# Nanobody designs against a YjcQ family protein

## The starting design

The target was a YjcQ family protein from Lentibacillus, possibly just one domain of it, and the binder was a 113-residue nanobody. All structures and binding effects described here came from computation rather than experiment.

Target sequence: MGFSRRKLRYSIIKEFDKGERPTHETFGVNQEDYVKFLRELQDDGYITGITFTKTSLLGRPRPTPLGEKYVDENSPLARSYRTAKELRDWIRL

Starting nanobody: EVQLVESGGGVVQPGGSLRLSCVASRIISSLYVMAWYRQTPGNQRDWLATIHKDGITNYADSVKGRFTVSRDNAKNTVYLQMNSLRPEDTALYYCRDKDNDYWGQGTLVTVSS

A model of the two together, with the target as the first chain:
């Protein structure tokens, strides 16, 4: 049982765009999955600024222009996101 | 359920070209984020390129300038055009639907003189 990758992508990018520093607990996912997902977001070109070490994440994560476009233009997710009380509940399948 | 089928792999000489295809074999709600990976024996799958629904792309440094990812949304198909192939490009190539986390079965590319 898992989470919507589309919603998790949206919420991570949006949280970084707002200047927040969320953790795996913010989204209710385990730390290993969260780190893998962040690596994928950076590979995909949605975020930048993360250096992945064996023990920690370094740097200041931020959206790329593509990430900004994704959150600005995704009206269905934007509407749903604004009504969410808890991100961990919002992303669950 | 979405299933992805890669095709277009084969044997080619160094400097040659191949075009890979990845077709979604079932009805899908979207192909928002699609990516190509490759894998050699004993190693993790390496990310190569990502293409978004609107056509914007991102590439790994190792293939930038040689590989081009494209998509045909009407056909539920993603392509990988591989030019200037090198022996180190020899691998099993996979496409991935990153929204639903589905992988294809892979198509083998062998670059050998």
């Amino acid at each position: 049982m898992g989470f919507s990758r589309r919603k998790l992508r949206y919420s991570i990018i949006k949280e970084f765009d707002k200047g927040e520093r969320p953790t795996h607990e913010t989204f209710g996912v385990n730390q290993e999955d969260y780190v893998k997902f962040l690596r994928e977001l950076q590979d995909d070109g949605y975020i930048t600024g993360i250096t992945f070490t064996k023990t920690s994440l370094l740097g200041r994560p931020r959206p790329t222009p593509l990430g900004e476009k994704y959150v600005d233009e995704n009206s269905p997710l934007a509407r749903s996101y604004r009504t969410a009380k808890e991100l961990r509940d919002w992303i669950r399948l | 359920e979405v299933q992805l089928v890669e095709s277009g792999g084969g044997v080619v000489q160094p400097g040659g070209s191949l075009r890979l295809s990845c077709v979604a074999s079932r009805i899908i709600s979207s192909l928002y984020v699609m990516a190509w990976y490759r894998q050699t024996p004993g190693n993790q799958r390496d990310w190569l390129a990502t293409i978004h629904k609107d056509g914007i792309t991102n590439y790994a440094d190792s293939v930038k300038g040689r590989f081009t990812v494209s998509r045909d949304n009407a056909k539920n198909t993603v392509y990988l055009q591989m030019n200037s192939l090198r022996p180190e490009d020899t691998a099993l190539y996979y496409c991935r639907d990153k929204d639903n986390d589905y992988w294809g079965q892979g198509t083998l590319v062998t670059v050998s003189s």

Residues are numbered sequentially along each chain, not by an antibody scheme. The binder's CDR3 met a patch of mixed charge, with R96 and K98 facing the target's E40 and D44, and D99 facing its R6 and R9. CDR2 lay across the target's D43, D44, Y46, L66 and K69. CDR1 touched the target's R6, Y46 and Y70, while framework residue W47 rested against the target's D43.

Each design applied one or more swaps to the working design, the best so far, and was compared with it. Swaps always name binder residues.

## CDR3 charges and CDR1

D99→G removed the CDR3 aspartate that formed salt bridges with the target's R6 and R9. Computed binding fell sharply, and the binder could no longer be placed reliably. Glycine offers the arginines no counter-charge and also loosens the backbone, either of which could have unsettled the loop.

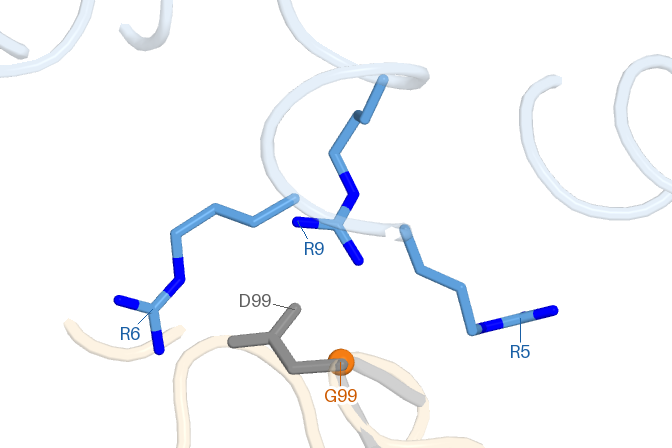
D99→G laid onto the earlier pose near target R5, R6 and R9, with the old side chain gray, the new residue orange and the target blue. The close-ups each come from a single predicted structure, whose polar contacts are dashed; the discussion ignores those that don't recur across predictions.

R96→T replaced a CDR3 arginine that paired with the target's E40 while lying close to its positively charged R5. The design was predicted to bind far more weakly, with no dependable pose. Losing the salt bridge probably cost more than any relief from repulsion could repay.

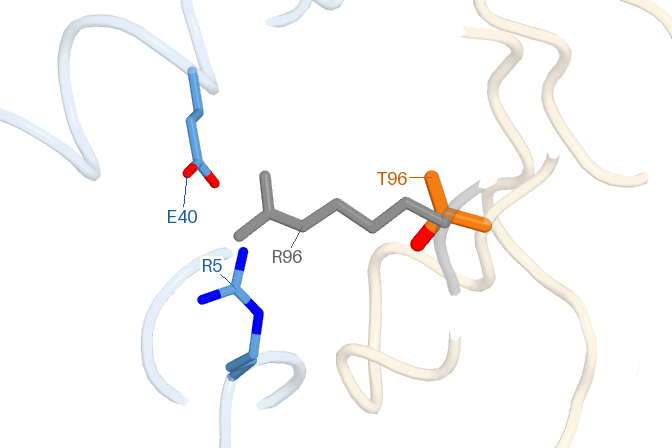
R96→T beside target R5 and E40.

S29→A changed a CDR1 serine that had no lasting contact with the target. The modelled interaction got weaker. Alanine made no steady contact either, although the binder's Y32 left the target's R6 and gained a hydrogen bond to its E73. The effect may have been indirect, through the shape of CDR1.

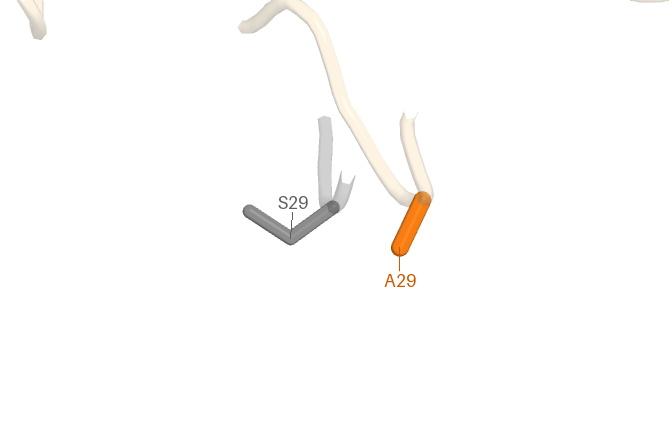
S29→A, with the old binder laid onto the new pose and no target residue close enough to draw.

## The D43 backbone and the E40 patch

N58→K + D101→T altered a CDR2 asparagine that hydrogen-bonded to the backbone of the target's D43 and a CDR3 aspartate that lay against its R5. The pair scored far below the working design and left the pose uncertain. Both swaps made the binder more positive, but their effects could not be separated.

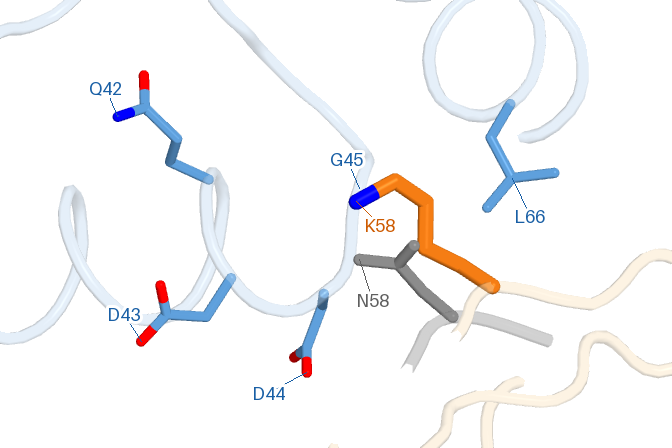
N58→K among target Q42, D43, D44, G45 and L66.

N58→T changed that asparagine alone, again at the hydrogen bond to the target's D43 backbone. Computed binding went up, and this became the working design. Threonine kept the bond and also nestled against the target's D44, suggesting that a compact, branched polar side chain fitted this spot well.

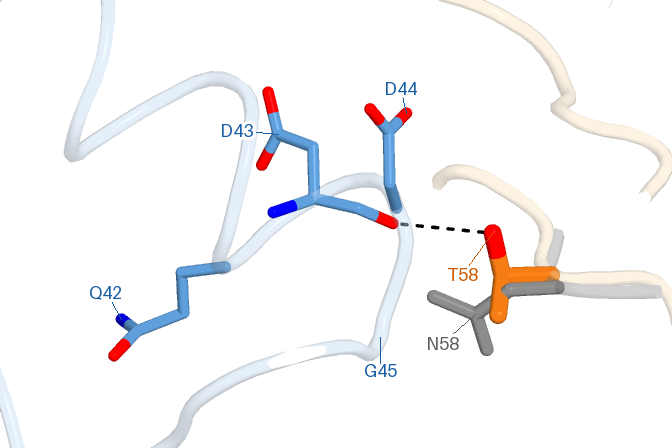
N58→T beside target Q42, D43, D44 and G45.

R96→W put a large aromatic ring in place of the arginine bridging to the target's E40. The modelled interaction became much weaker, and no trustworthy pose emerged. Tryptophan can stack against arginines such as the target's R5, but bulk apparently could not substitute for the charge pair.

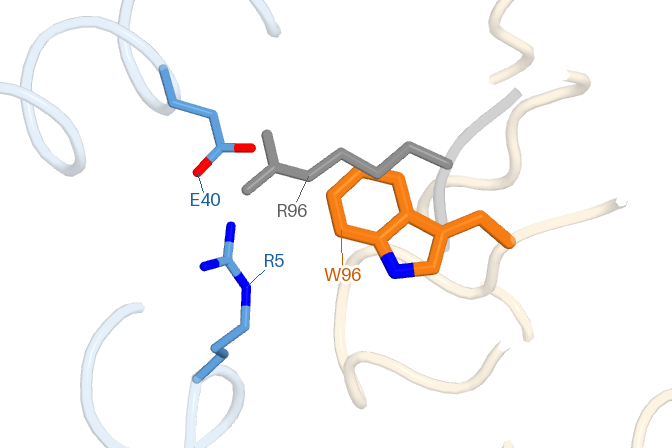
R96→W near target R5 and E40.

## CDR2 along L66 and D44

I56→L exchanged one isomer for another at a residue that, in the working design, leaned on the target's L66 and K69. Predicted binding dropped steeply. Leucine still touched L66 but no longer K69. Isoleucine branches right next to the backbone, and that shape may have mattered more than hydrophobicity.

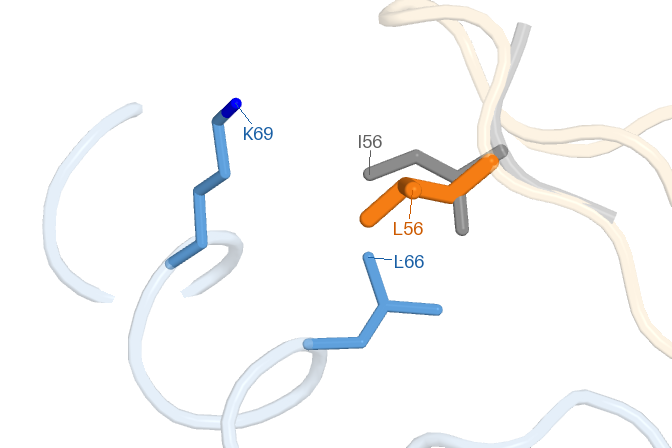
I56→L against target L66 and K69.

T50→V replaced a hydroxyl with a methyl at the threonine that touched and hydrogen-bonded to the target's D44. The design scored below the working one. Valine kept the contact without the bond, while the binder's I56 came away from the target's L66 and K69. Since the two side chains are nearly the same shape, the missing hydroxyl was the likeliest cause.

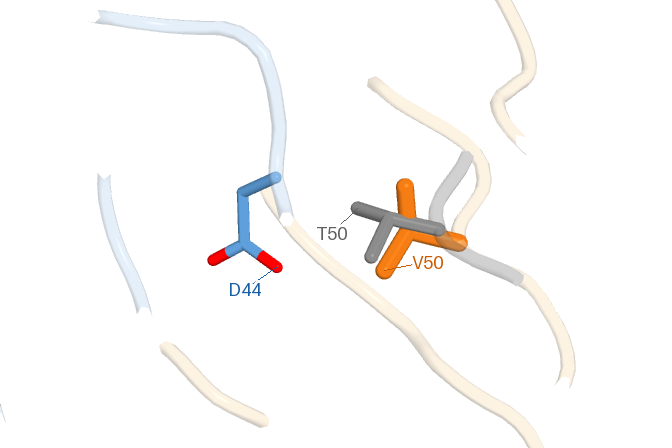
T50→V next to target D44.

T58→H introduced a ring where threonine bonded to the target's D43 backbone and touched its D44. The binder was predicted to hold much more weakly, and its placement became doubtful. Histidine can form hydrogen bonds too, but it was perhaps too bulky for a site that accommodated asparagine and threonine.

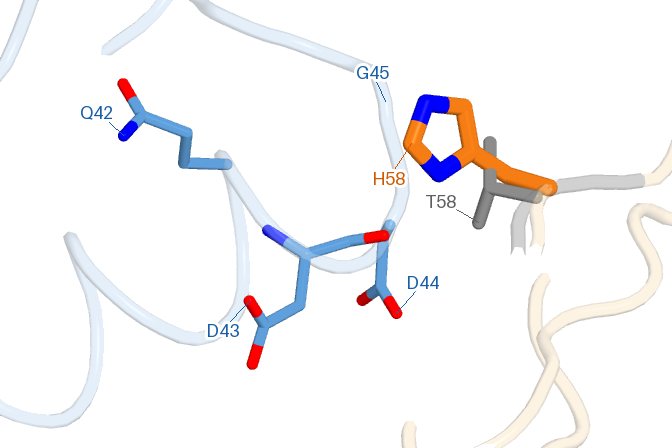
T58→H beside target Q42, D43, D44 and G45.

## The arginine patch and its neighbors

Y32→H + D101→Q changed the CDR1 tyrosine, which then touched the target's Y70 and hydrogen-bonded to its E73, along with the aspartate beside the target's R5. Computed binding went far down, without a settled pose. As in the earlier pair involving D101, a negative charge near R5 had gone, though neither design isolated that loss.

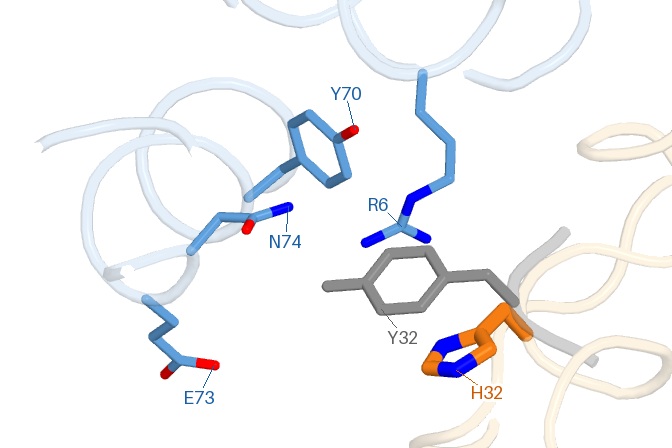
Y32→H near target R6, Y70, E73 and N74.

R96→V placed a short hydrophobic residue where arginine reached the target's E40. It scored well below the working design, by a large margin. Valine made no stable contact with the target, and the binder's K98 and I56 lost some of their packing. This again pointed to a need for a long, positive side chain.

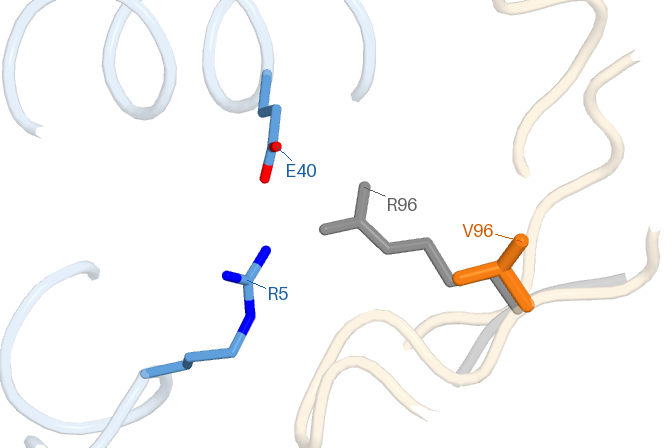
R96→V with target R5 and E40.

K98→Q + D99→Q neutralized adjacent CDR3 residues. The lysine had formed salt bridges with the target's E40 and D44 and a backbone hydrogen bond to its R5, while the aspartate had paired with its R6 and R9. The modelled interaction weakened greatly, and the binder found no reliable position. Lost charge pairing was a plausible cause, although the share of each swap was unknown.

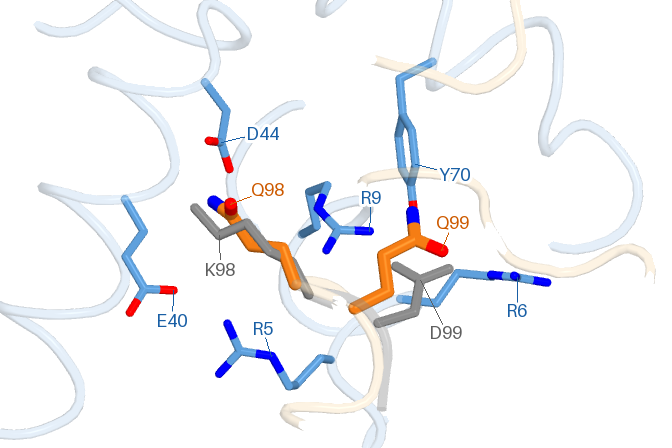
K98→Q + D99→Q laid onto the earlier pose, with target R5, R6, R9, E40, D44 and Y70.

## Around Y46, D44 and K69

H52→V replaced a CDR2 histidine that sat against the target's Y46 and L66 and, in the working design, hydrogen-bonded to its E73. Much weaker binding was predicted. Valine retained the Y46 and L66 contacts but could not hydrogen-bond, and the binder's D99 lost its salt bridge to the target's R6. Hydrophobic contact alone seemed insufficient here.

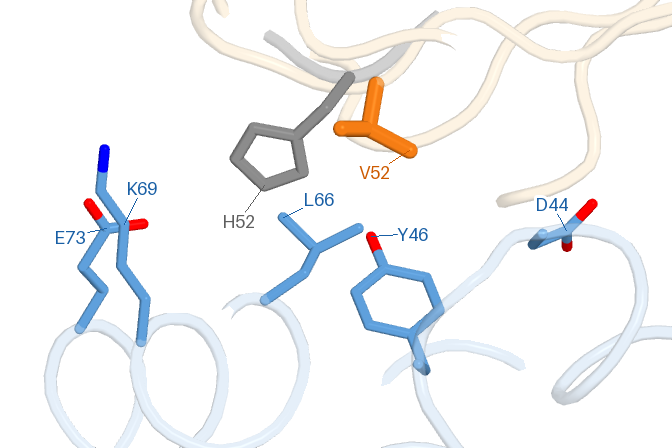
H52→V among target D44, Y46, L66, K69 and E73.

K98→N shortened and neutralized the lysine that paired with the target's E40 and D44. Computed binding was essentially unchanged, and the working design kept its lysine. Asparagine preserved the backbone bond to the target's R5 and hydrogen-bonded to its D44, which apparently made up for the salt bridges. This cast more suspicion on D99 in the double glutamine design, though glutamine at 98 need not behave like asparagine.

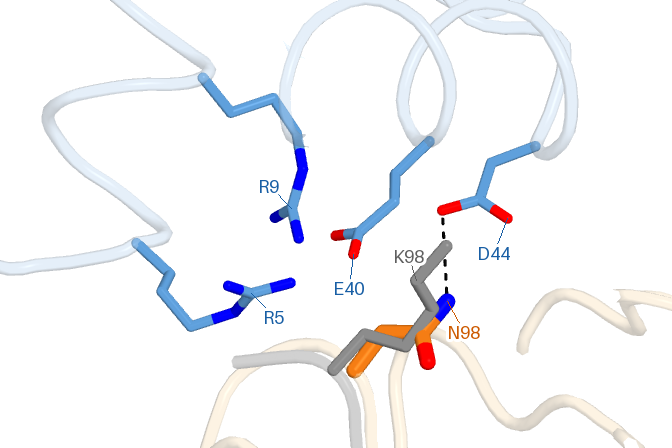
K98→N with target R5, R9, E40 and D44.

D54→Y + R96→Q changed a CDR2 aspartate, paired with the target's K69 and close to its like-charged E73, together with the arginine paired with its E40. The design scored far lower and had no convincing pose. Given the other swaps at 96, losing arginine could have been enough, so little could be concluded about D54.

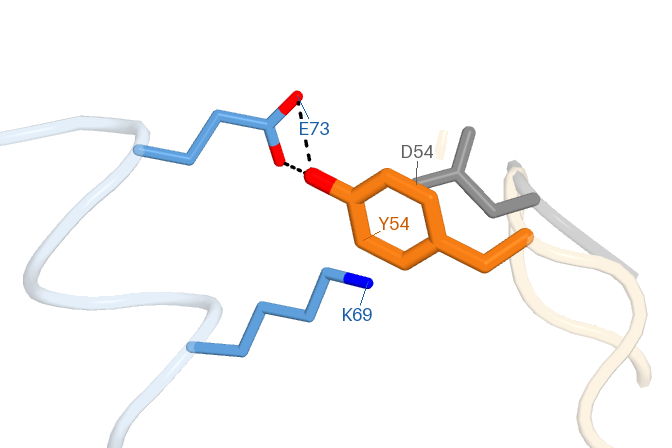
D54→Y near target K69 and E73.

H52→N offered a smaller polar group in place of the ring that touched the target's Y46 and L66 and bonded to its E73. Predicted binding suffered a large drop. Asparagine only grazed Y46 and L66, and the binder's D101 lost contact with the target's R5. Read alongside valine, this suggested that the site needed both the bulk and the polarity of histidine.

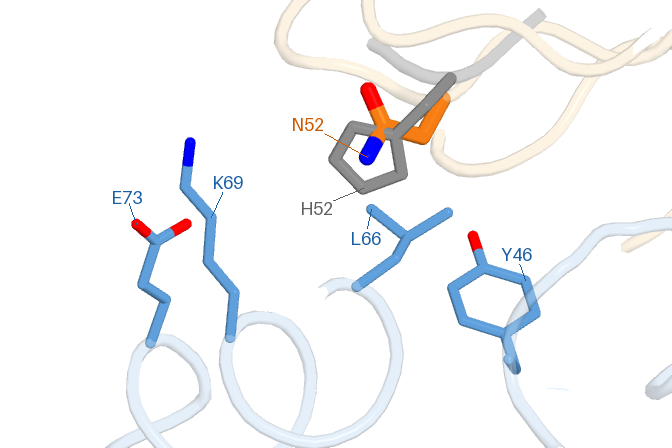
H52→N near target Y46, L66, K69 and E73.

## The interface rim and CDR3

K53→S trimmed a CDR2 lysine that made no persistent contact with the target. The design was predicted to bind more tightly and was carried forward. Serine also stayed clear of the target. Elsewhere, the binder's D99 gained packing against the target's R6, while I56 and T58 each gave up some contact. These shifts did not clearly explain the gain.

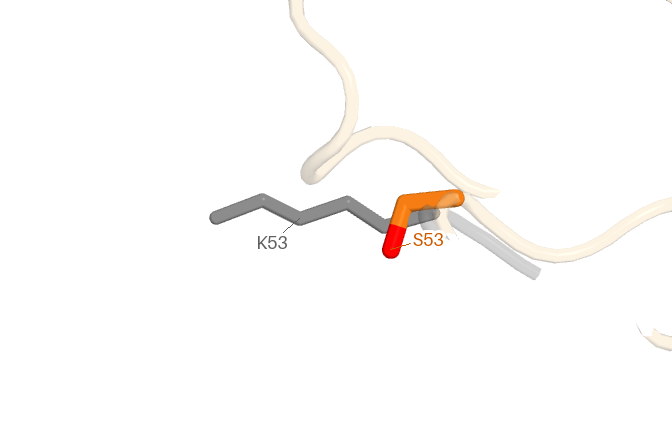
K53→S, with no target residue near enough to draw.

Y32→E + I56→T changed the CDR1 tyrosine, by now without a steady target contact, and the isoleucine resting on the target's L66. The modelled interaction got stronger, and both swaps entered the working design. E32 only brushed the target's R6, and T56 its L66. Glutamate may have complemented the nearby arginines, and threonine kept the early branch that leucine lacked, but neither swap could be credited alone.

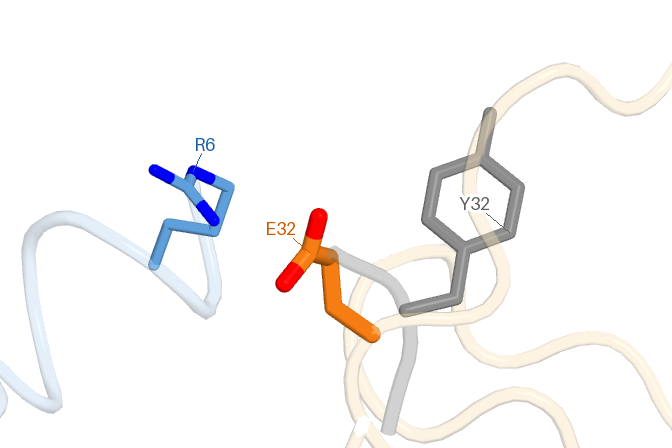
Y32→E near target R6.

K98→Q + D99→E altered the lysine contacting the target's R5, E40 and D44, and lengthened the aspartate paired with its R6 and R9. Computed binding fell a long way, and the pose was no longer well defined. Keeping a negative charge at 99 was therefore not enough in this pair. Glutamate's extra length, glutamine at 98, or both may have disturbed the fit.

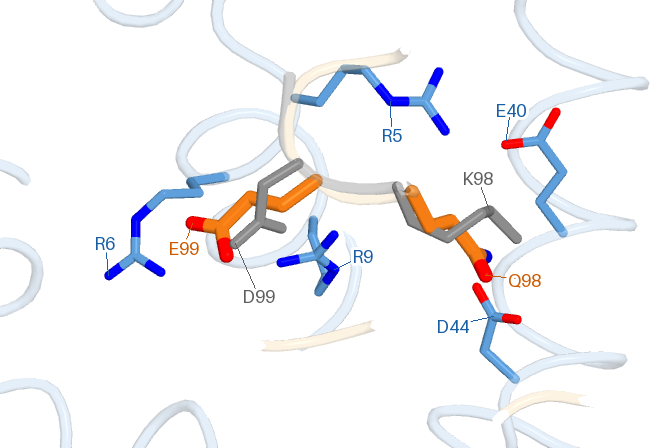
K98→Q + D99→E laid onto the earlier pose, with target R5, R6, R9, E40 and D44.

## What this target wants

The best design overall carried Y32→E + K53→S + I56→T + N58→T. It was predicted to bind far more tightly than the start, with a confidently modelled interface.

Final nanobody: EVQLVESGGGVVQPGGSLRLSCVASRIISSLEVMAWYRQTPGNQRDWLATIHSDGTTTYADSVKGRFTVSRDNAKNTVYLQMNSLRPEDTALYYCRDKDNDYWGQGTLVTVSS

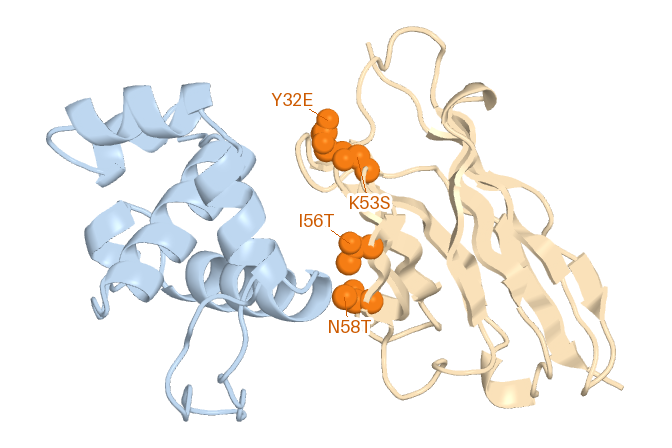
The final complex, with the target pale blue, the binder pale orange and side chains differing from the start as orange spheres.

The predictions favored matched charges in CDR3: arginine at 96 for the target's E40, and aspartate at 99 for its R6 and R9. Position 98 accepted lysine or asparagine, both polar partners for the target's D44. D101 beside the target's R5 and D54 opposite its K69 appeared worth keeping, although neither was changed alone.

In CDR2, they favored threonine at 50 to bond with the target's D44, histidine at 52 against its Y46 and L66, and threonine at 58 for its D43 backbone. At the rim, they preferred serine at 29 and 53, and glutamate at 32 together with threonine at 56.

The predictions argued against uncharged residues at 96, glycine at 99, valine at 50, valine or asparagine at 52, leucine at 56, histidine at 58, and glutamine at 98 combined with a change at 99. Overall, they favored preserving the central salt bridges and hydrogen bonds while adjusting the residues around them.